The target is a flavodoxin domain-containing protein from Eubacteriales, and the sequence used may be just one domain of it.

Target sequence: MKTTVIYKSKTGFTKKYAEWIAEEIECDISNFEDFSQSSISDYDFVIYGSRIHAGKVDGLKKVKALFADNINTKLVVFATGATPSAAEDVINTIWQASFSEEELNVIPHFYMQSGLNYSKMGVGDYLIMKALAKMLSSKKDKNSEEAGCEQAIGSSYDISSREYIAPLIQFIQKQALNK

The site is a largely hydrophobic helical surface beside a strand and loop. The binder is a 68-residue miniprotein with three helices.

Starting binder: ETRREAEIRVNRLQIRFLKKMLRNLEEGREDRPESEDEQNVLSLFRGFSAAQLREAIAIFEEMLREAQ

A model of the two together, with the target as the first chain:
């Protein structure tokens, strides 16, 4: 069974997860910008990883288009973001915004909590996050969740963990046993 | 362009679009973003009330003043 990992990463979190996955599976890895559509048929699985941006998996629409005429290669998606993994409703909303109902049932998808890196964040995203932090800090009657959020988004942090790749790895390994 | 210069330029773009969003909300018109930067602002601030948009504009304007 032949697998590859392709990633789209601006702040480095998605790249780190892609590297951990490729090491564990012992498979090819490349940046999405360097990946050729003509290479898709060389693989049984293509794992695409990207960040959550504007409530969706970044770049997913273009990736799905690459598979429009390919019936033999399967797409697997992972997404990285600052959202706590326990916030299942928020994460499910992201999936519903990223996939059609049919795609949700067919395309395996996995969430991997990461963090914020203001120093590598694009200018527009940085300004938005800074403004949101200021808006939250000026809110007088914050509940404990809002106060925790204000503290969490006030600075850069990385809580990425190799353990978060385990569900994806187990999925791939189960597919290899069935082949 | 330096990072600081880019921040000022993009901050001004964001303020302009938020003000368009406020005018459109008050006049019952739809928002029509023309760039990725404008789309990102819309995605986050969609559904804000006029009061909330005014608060957001004030904060972005404060940030612009601090950068200048």
């Amino acid at each position: 069974m032949k697998t590859t990992v392709i990633y789209k990463s601006k702040t480095g979190f998605t790249k780190k997860y892609a590297e951990w996955i490729a090491e564990e599976i012992e498979c090819d890895i490349s940046n999405f910008e360097d990946f050729s559509q003509s290479s898709i048929s060389d693989y049984d699985f293509v794992i695409y990883g990207s960040r959550i941006h504007a409530g969706k998996v970044d770049g997913l629409k273009k990736v799905k288009a690459l598979f429009a005429d390919n019936i033999n290669t399967k797409l697997v998606v992972f997404a990285t973001g600052a959202t706590p993994s326990a916030a299942e409703d928020v994460i499910n909303t992201i999936w519903q915004a990223s996939f059609s109902e049919e795609e949700l049932n067919v395309i395996p998808h996995f969430y991997m909590q990461s963090g914020l890196n203001y120093s590598k964040m694009g200018v527009g995203d940085y300004l938005i996050m800074k403004a949101l932090a200021k808006m939250l800090s000026s809110k007088k009657d914050k509940n404990s969740e809002e106060a925790g959020c204000e503290q969490a988004i006030g600075s850069s942090y990385d809580i990425s963990s190799r353990e978060y790749i385990a569900p994806l790895i187990q999925f791939i390994q189960k597919q290899a046993l069935n082949k | 362009e330096t990072r600081r210069e880019a921040e000022i330029r993009v901050n001004r773009l964001q303020i302009r679009f938020l003000k368009k969003m406020l005018r459109n909300l008050e006049e019952g018109r739809e928002d029509r973003p023309e760039s990725e930067d404008e789309q990102n602002v819309l995605s986050l601030f969609r559904g804000f009330s006029a009061a909330q948009l005014r608060e957001a504009i004030a904060i972005f304007e404060e940030m612009l003043r601090e950068a200048q």

All structures and binding effects here are computed predictions, not experimental findings. Each variant edits the working design, the best binder so far.

## Positions 10, 11 and 60

What does Val10Thr + Asn11Thr + Phe60Val do? Val10 rests on target Val123 and Leu127, Asn11 grazes Leu127, and Phe60 lies against target Ile128 and Ala131.

The modelled interface deteriorates sharply, with no reliable placement of the binder. Removing a large aromatic ring could cost hydrophobic packing, but the three edits cannot be separated here.

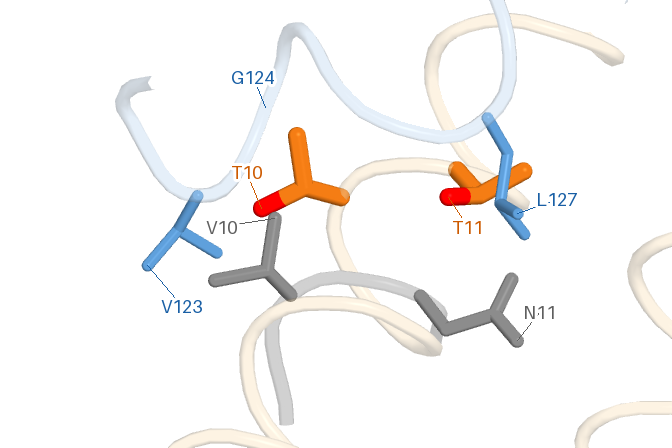
Val10Thr and Asn11Thr near target Val123, Gly124 and Leu127, with old side chains gray, new ones orange and target residues blue. Only one of the repeated predictions is pictured each time, with dashes for its possible hydrogen bonds; a bond that most other predictions lack is treated as absent in the text.

## Position 46

Does Arg46Lys matter? This loop arginine has no lasting contact with the target.

The prediction is essentially unchanged. Lysine keeps the positive charge and likewise finds no steady partner.

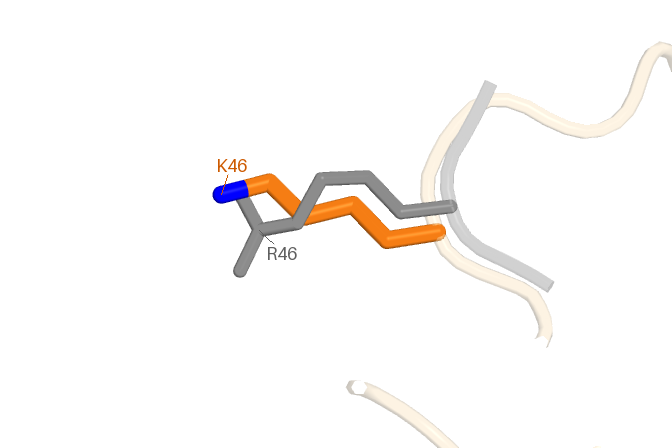
Arg46Lys, with no target residue close enough to draw.

## Two aromatic side chains

How does Val10Phe + Phe60His fare? Val10 touches target Val123 and Leu127, while Phe60 covers Ile128 and Ala131.

A much weaker binder is expected, and its position is uncertain. Phenylalanine may crowd position 10, or histidine may be too polar for the patch beneath position 60.

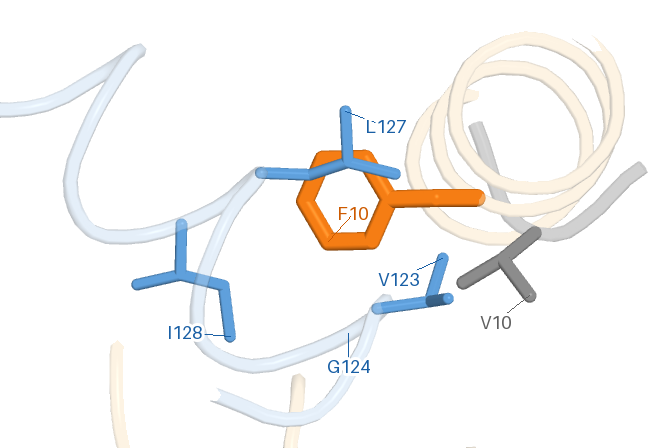
Val10Phe, laid onto the earlier design's pose, near target Val123, Gly124, Leu127 and Ile128.

## Position 10 alone

What about Val10Thr by itself, where valine meets target Val123 and Leu127?

The modelled interface holds steady. Threonine has a similar shape and keeps those contacts. The first variant's decline therefore probably involves Asn11Thr, Phe60Val or the combination.

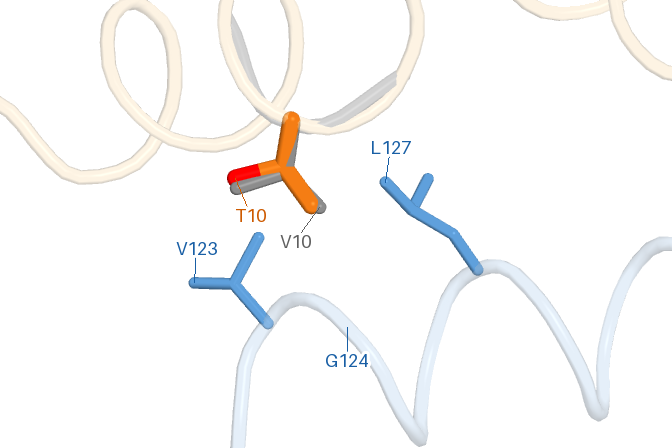
Val10Thr beside target Val123, Gly124 and Leu127.

## Positions 48 and 52

What follows from Phe48Met + Gln52Ile? Both original residues only brush target Met135.

Predicted binding stays about level. Met48 has no steady contact and Ile52 still only brushes Met135, so neither appears to add useful packing.

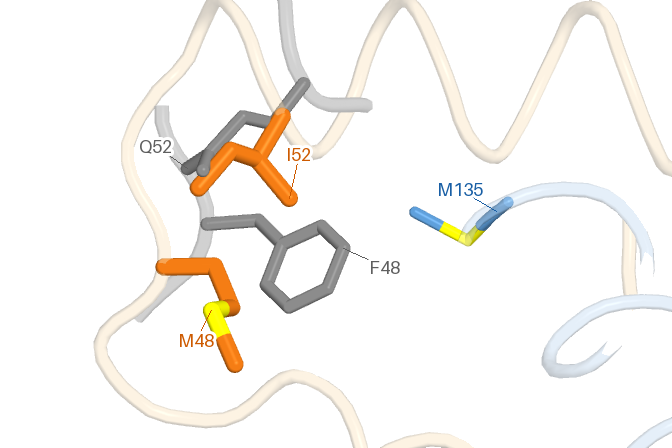
Gln52Ile and Phe48Met near target Met135.

## A hydroxyl at 48

How does Phe48Tyr affect a loop residue that just reaches target Met135?

The modelled interface improves, and this becomes the working design. Tyr48 lightly touches target Leu132 and Met135. Elsewhere, binder Asn40 settles against target Ala54 and hydrogen-bonds to its backbone and to Asp125. The first helix gives up some contacts, including binder Arg3's hydrogen bond to the target Met121 backbone. The gain may reflect a shift in how the binder sits.

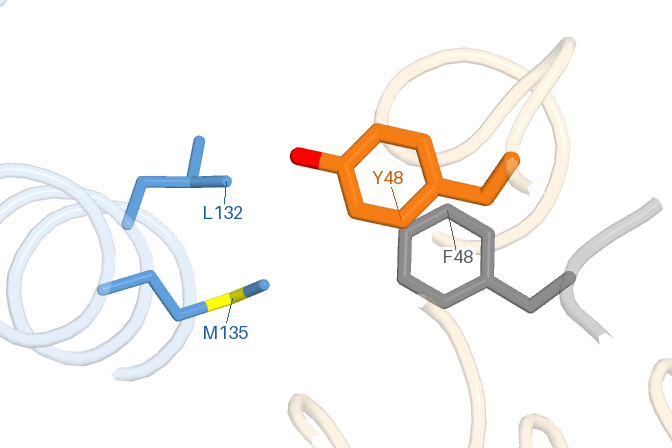
Phe48Tyr near target Leu132 and Met135.

## A ring at 39

What happens with Gln39Phe, where the second helix's glutamine rests on target Ala54?

This variant is expected to be a weaker binder. Phe39 lies against target Lys56 instead. Binder Asn40 loses its hydrogen bonds to target Ala54 and Asp125, and binder Phe45 leaves target Leu132, suggesting that the ring displaces this part of the binder.

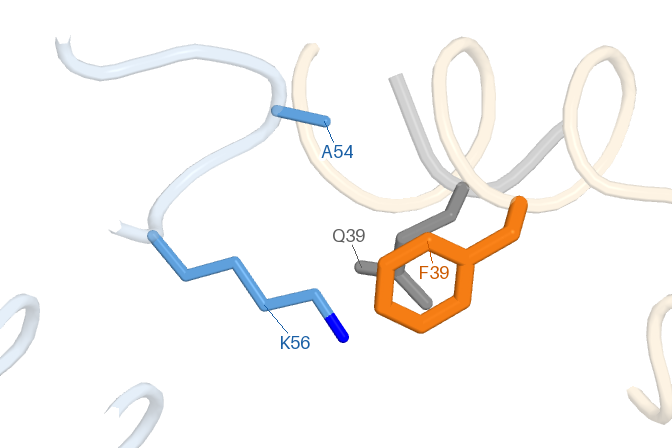
Gln39Phe near target Ala54 and Lys56.

## Positions 7, 10 and 46

Where does Glu7Ile + Val10Leu + Arg46Lys lead? Glu7 skims target Val123, Tyr126 and Leu127, Val10 sits on Val123 and Leu127, and Arg46 grazes target Thr93.

The modelled interface deteriorates greatly. Ile7 makes only light contact, Lys46 nothing steady, and Leu10 keeps Val123 but loses Leu127. Binder Gln14 and Asn40 lose hydrogen bonds to the target's Gly124 backbone and Asp125, respectively. Leucine may fit poorly, though its effect is not isolated.

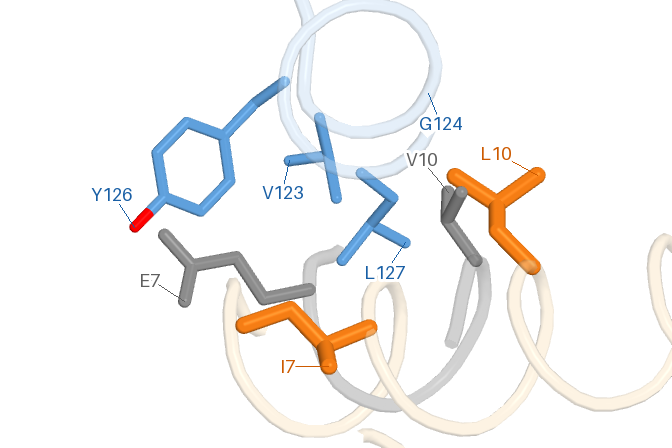
Val10Leu and Glu7Ile near target Val123, Gly124, Tyr126 and Leu127.

## Positions 10 and 44

What comes of Val10Gln + Leu44His? Val10 contacts target Val123 and Leu127, and Leu44 contacts target Ile128.

A stronger binder is expected, and both edits join the working design. Gln10 lies along target Val123 and Gly124, His44 spans Ile128 and Leu132, and binder Ala6 now meets Val123. Binder Met63 loses target Ala131 and Lys134. A slender glutamine and a flat histidine ring may fit these surfaces well despite their polarity, but either could account for the gain.

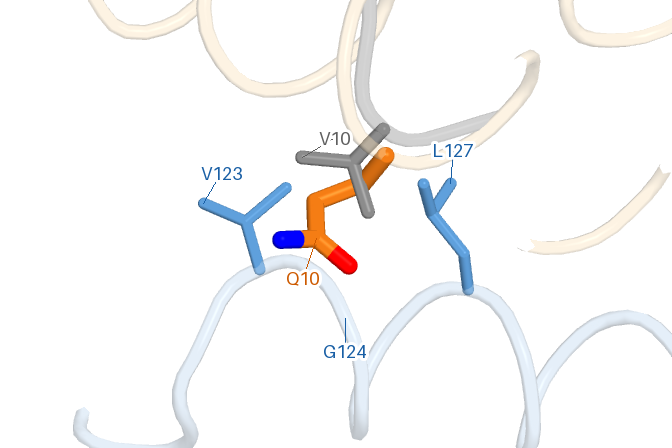
Val10Gln beside target Val123, Gly124 and Leu127.

## Positions 11, 48 and 55

What is the effect of Asn11Ala + Tyr48Leu + Glu55Gln? Asn11 grazes target Leu127, Tyr48 rests on target Met135, and Glu55 touches Met135 while hydrogen-bonding to target Ser138.

The modelled interface improves, so all three are carried forward. Gln55 keeps glutamate's contacts without its charge, Ala11 and Leu48 touch only lightly, and binder Gln14 moves from target Ile128 to Leu127. These contacts do not clearly explain the gain, although alanine generally favors helices.

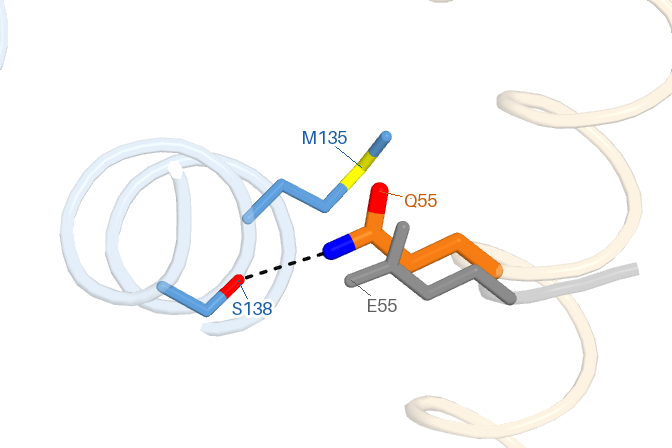
Glu55Gln beside target Met135 and Ser138.

## Positions 36 and 43

How does the design respond to Glu36Gln + Ser43Ala? Glu36 hydrogen-bonds to target His53 but sits near the similarly charged target Asp58. Ser43 rests on target Ala54.

It is expected to be a far weaker binder. Ala43 keeps its contact, but Gln36 has no steady partner. Binder Gln39 leaves target Ala54, and binder Asn40 loses its hydrogen bonds to Ala54 and Asp125. The His53 bond may outweigh any repulsion, though losing the serine hydroxyl could also matter.

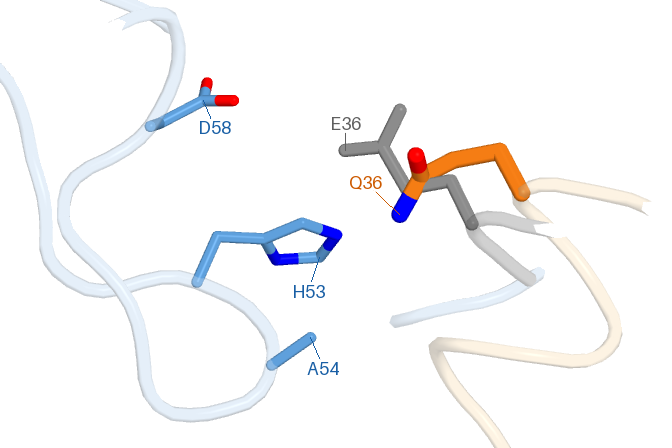
Glu36Gln near target His53, Ala54 and Asp58.

## Positions 11, 14 and 60

What does Ala11Leu + Gln14Arg + Phe60His bring? Ala11 brushes target Leu127, Gln14 touches it and hydrogen-bonds to the target Gly124 backbone, and Phe60 covers Leu127, Ile128 and Ala131.

The modelled interface deteriorates markedly. Leu11 reaches Leu127 and Arg14 retains the backbone bond, but His60 keeps only Ala131. Lost hydrophobic coverage is a plausible cause, consistent with the other variants that replace Phe60, although none changes it alone.

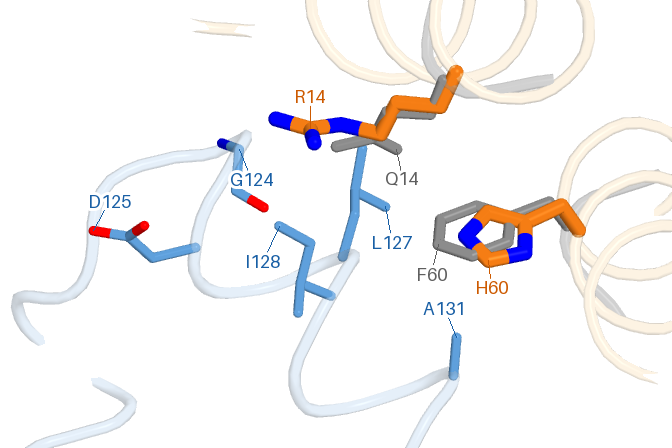
Gln14Arg and Phe60His near target Gly124, Asp125, Leu127, Ile128 and Ala131.

## Position 7 alone

Does Glu7Ile make a difference where glutamate leans on target Val123?

Predicted binding hardly moves, so Glu7 stays. Isoleucine also reaches target Leu127, but extra contact here seems to add little.

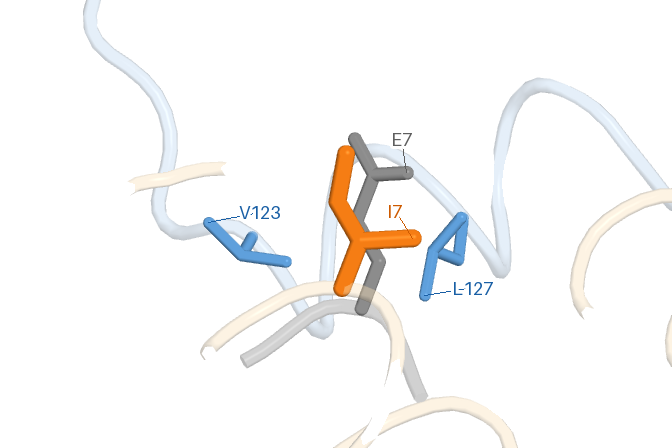
Glu7Ile beside target Val123 and Leu127.

## Positions 7 and 12

And Glu7Ile + Arg12Lys? Glu7 touches target Val123, while Arg12 has no regular partner on the target.

The modelled interface is much the same. Ile7 again meets Val123 and Leu127, and Lys12 preserves a charge that apparently lies outside the interface.

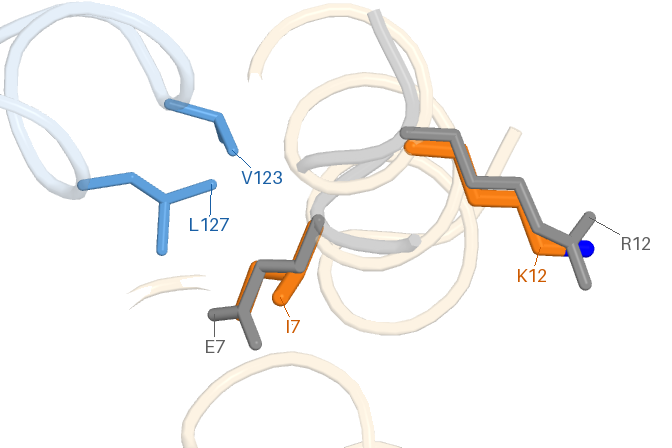
Glu7Ile and Arg12Lys, with target Val123 and Leu127.

## Position 30

What does Glu30Pro do in a loop position without steady target contact?

No real change is predicted. Proline can stiffen a loop, but this one also stays clear of the target.

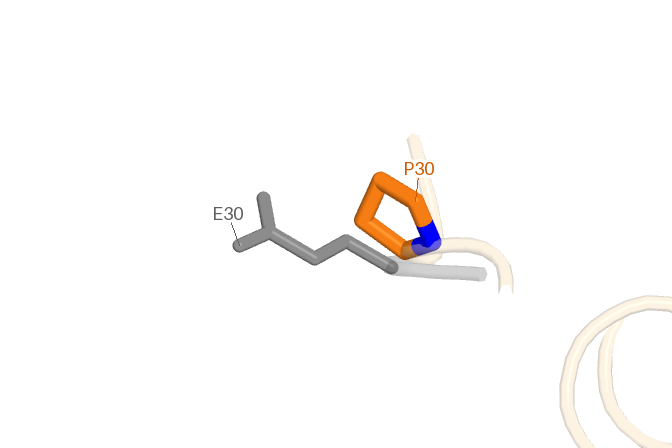
Glu30Pro, with no target residue near enough to show.

## Position 31

How about Asp31Pro, at the neighboring loop residue, also without a steady target partner?

Expected binding remains similar. Pro31 gains no lasting contact, and the working design is kept.

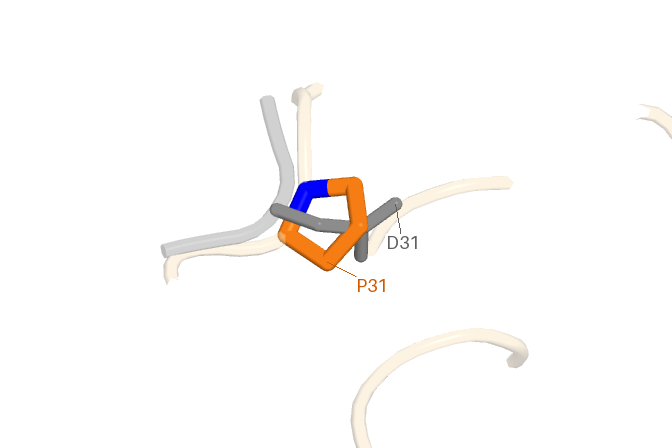
Asp31Pro, with no target residue within drawing range.

## What the predictions favor

The best design carries Val10Gln + Asn11Ala + Leu44His + Phe48Leu + Glu55Gln. It is expected to be a much stronger binder than the start, and its interface is modelled with confidence.

Final binder: ETRREAEIRQARLQIRFLKKMLRNLEEGREDRPESEDEQNVLSHFRGLSAAQLRQAIAIFEEMLREAQ

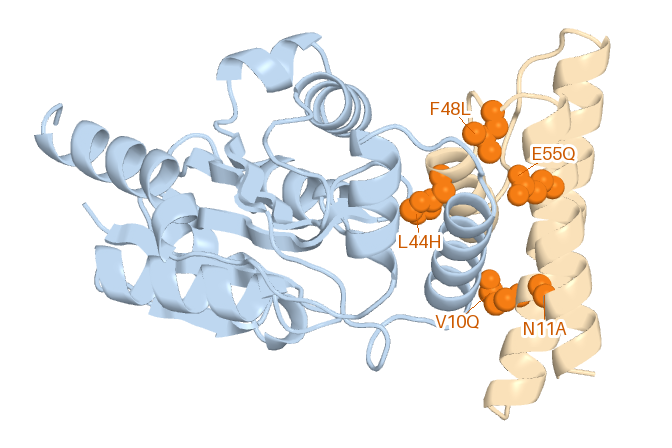
The final complex, with the target pale blue, the binder pale orange and side chains that differ from the start as orange spheres.

The predictions favor broad coverage of the target's hydrophobic helical surface. Binder Phe60 covers target Leu127, Ile128 and Ala131, and the rings of binder His44 and Phe45 meet Ile128 and Leu132. Binder Ile59 and Ala56 lie against target Met135, and binder Met63 against Leu127.

Around this core, they favor polar side chains that also pack. Binder Gln10 follows target Val123 and Gly124, Gln14 bonds to the Gly124 backbone, and Gln55 bonds to target Ser138. On the second helix, binder Glu36 and Asn40 hydrogen-bond to target His53, with Asn40 also bonding to the Ala54 backbone and Asp125.

They disfavor phenylalanine at binder position 39 and changes that disrupt Asn40's bonds. On the less certain evidence of combined edits, avoid leucine or phenylalanine at 10, valine or histidine at 60, and losing Glu36 and Ser43 together. The edits tried at binder positions 7, 12, 30, 31 and 46 show no predicted benefit.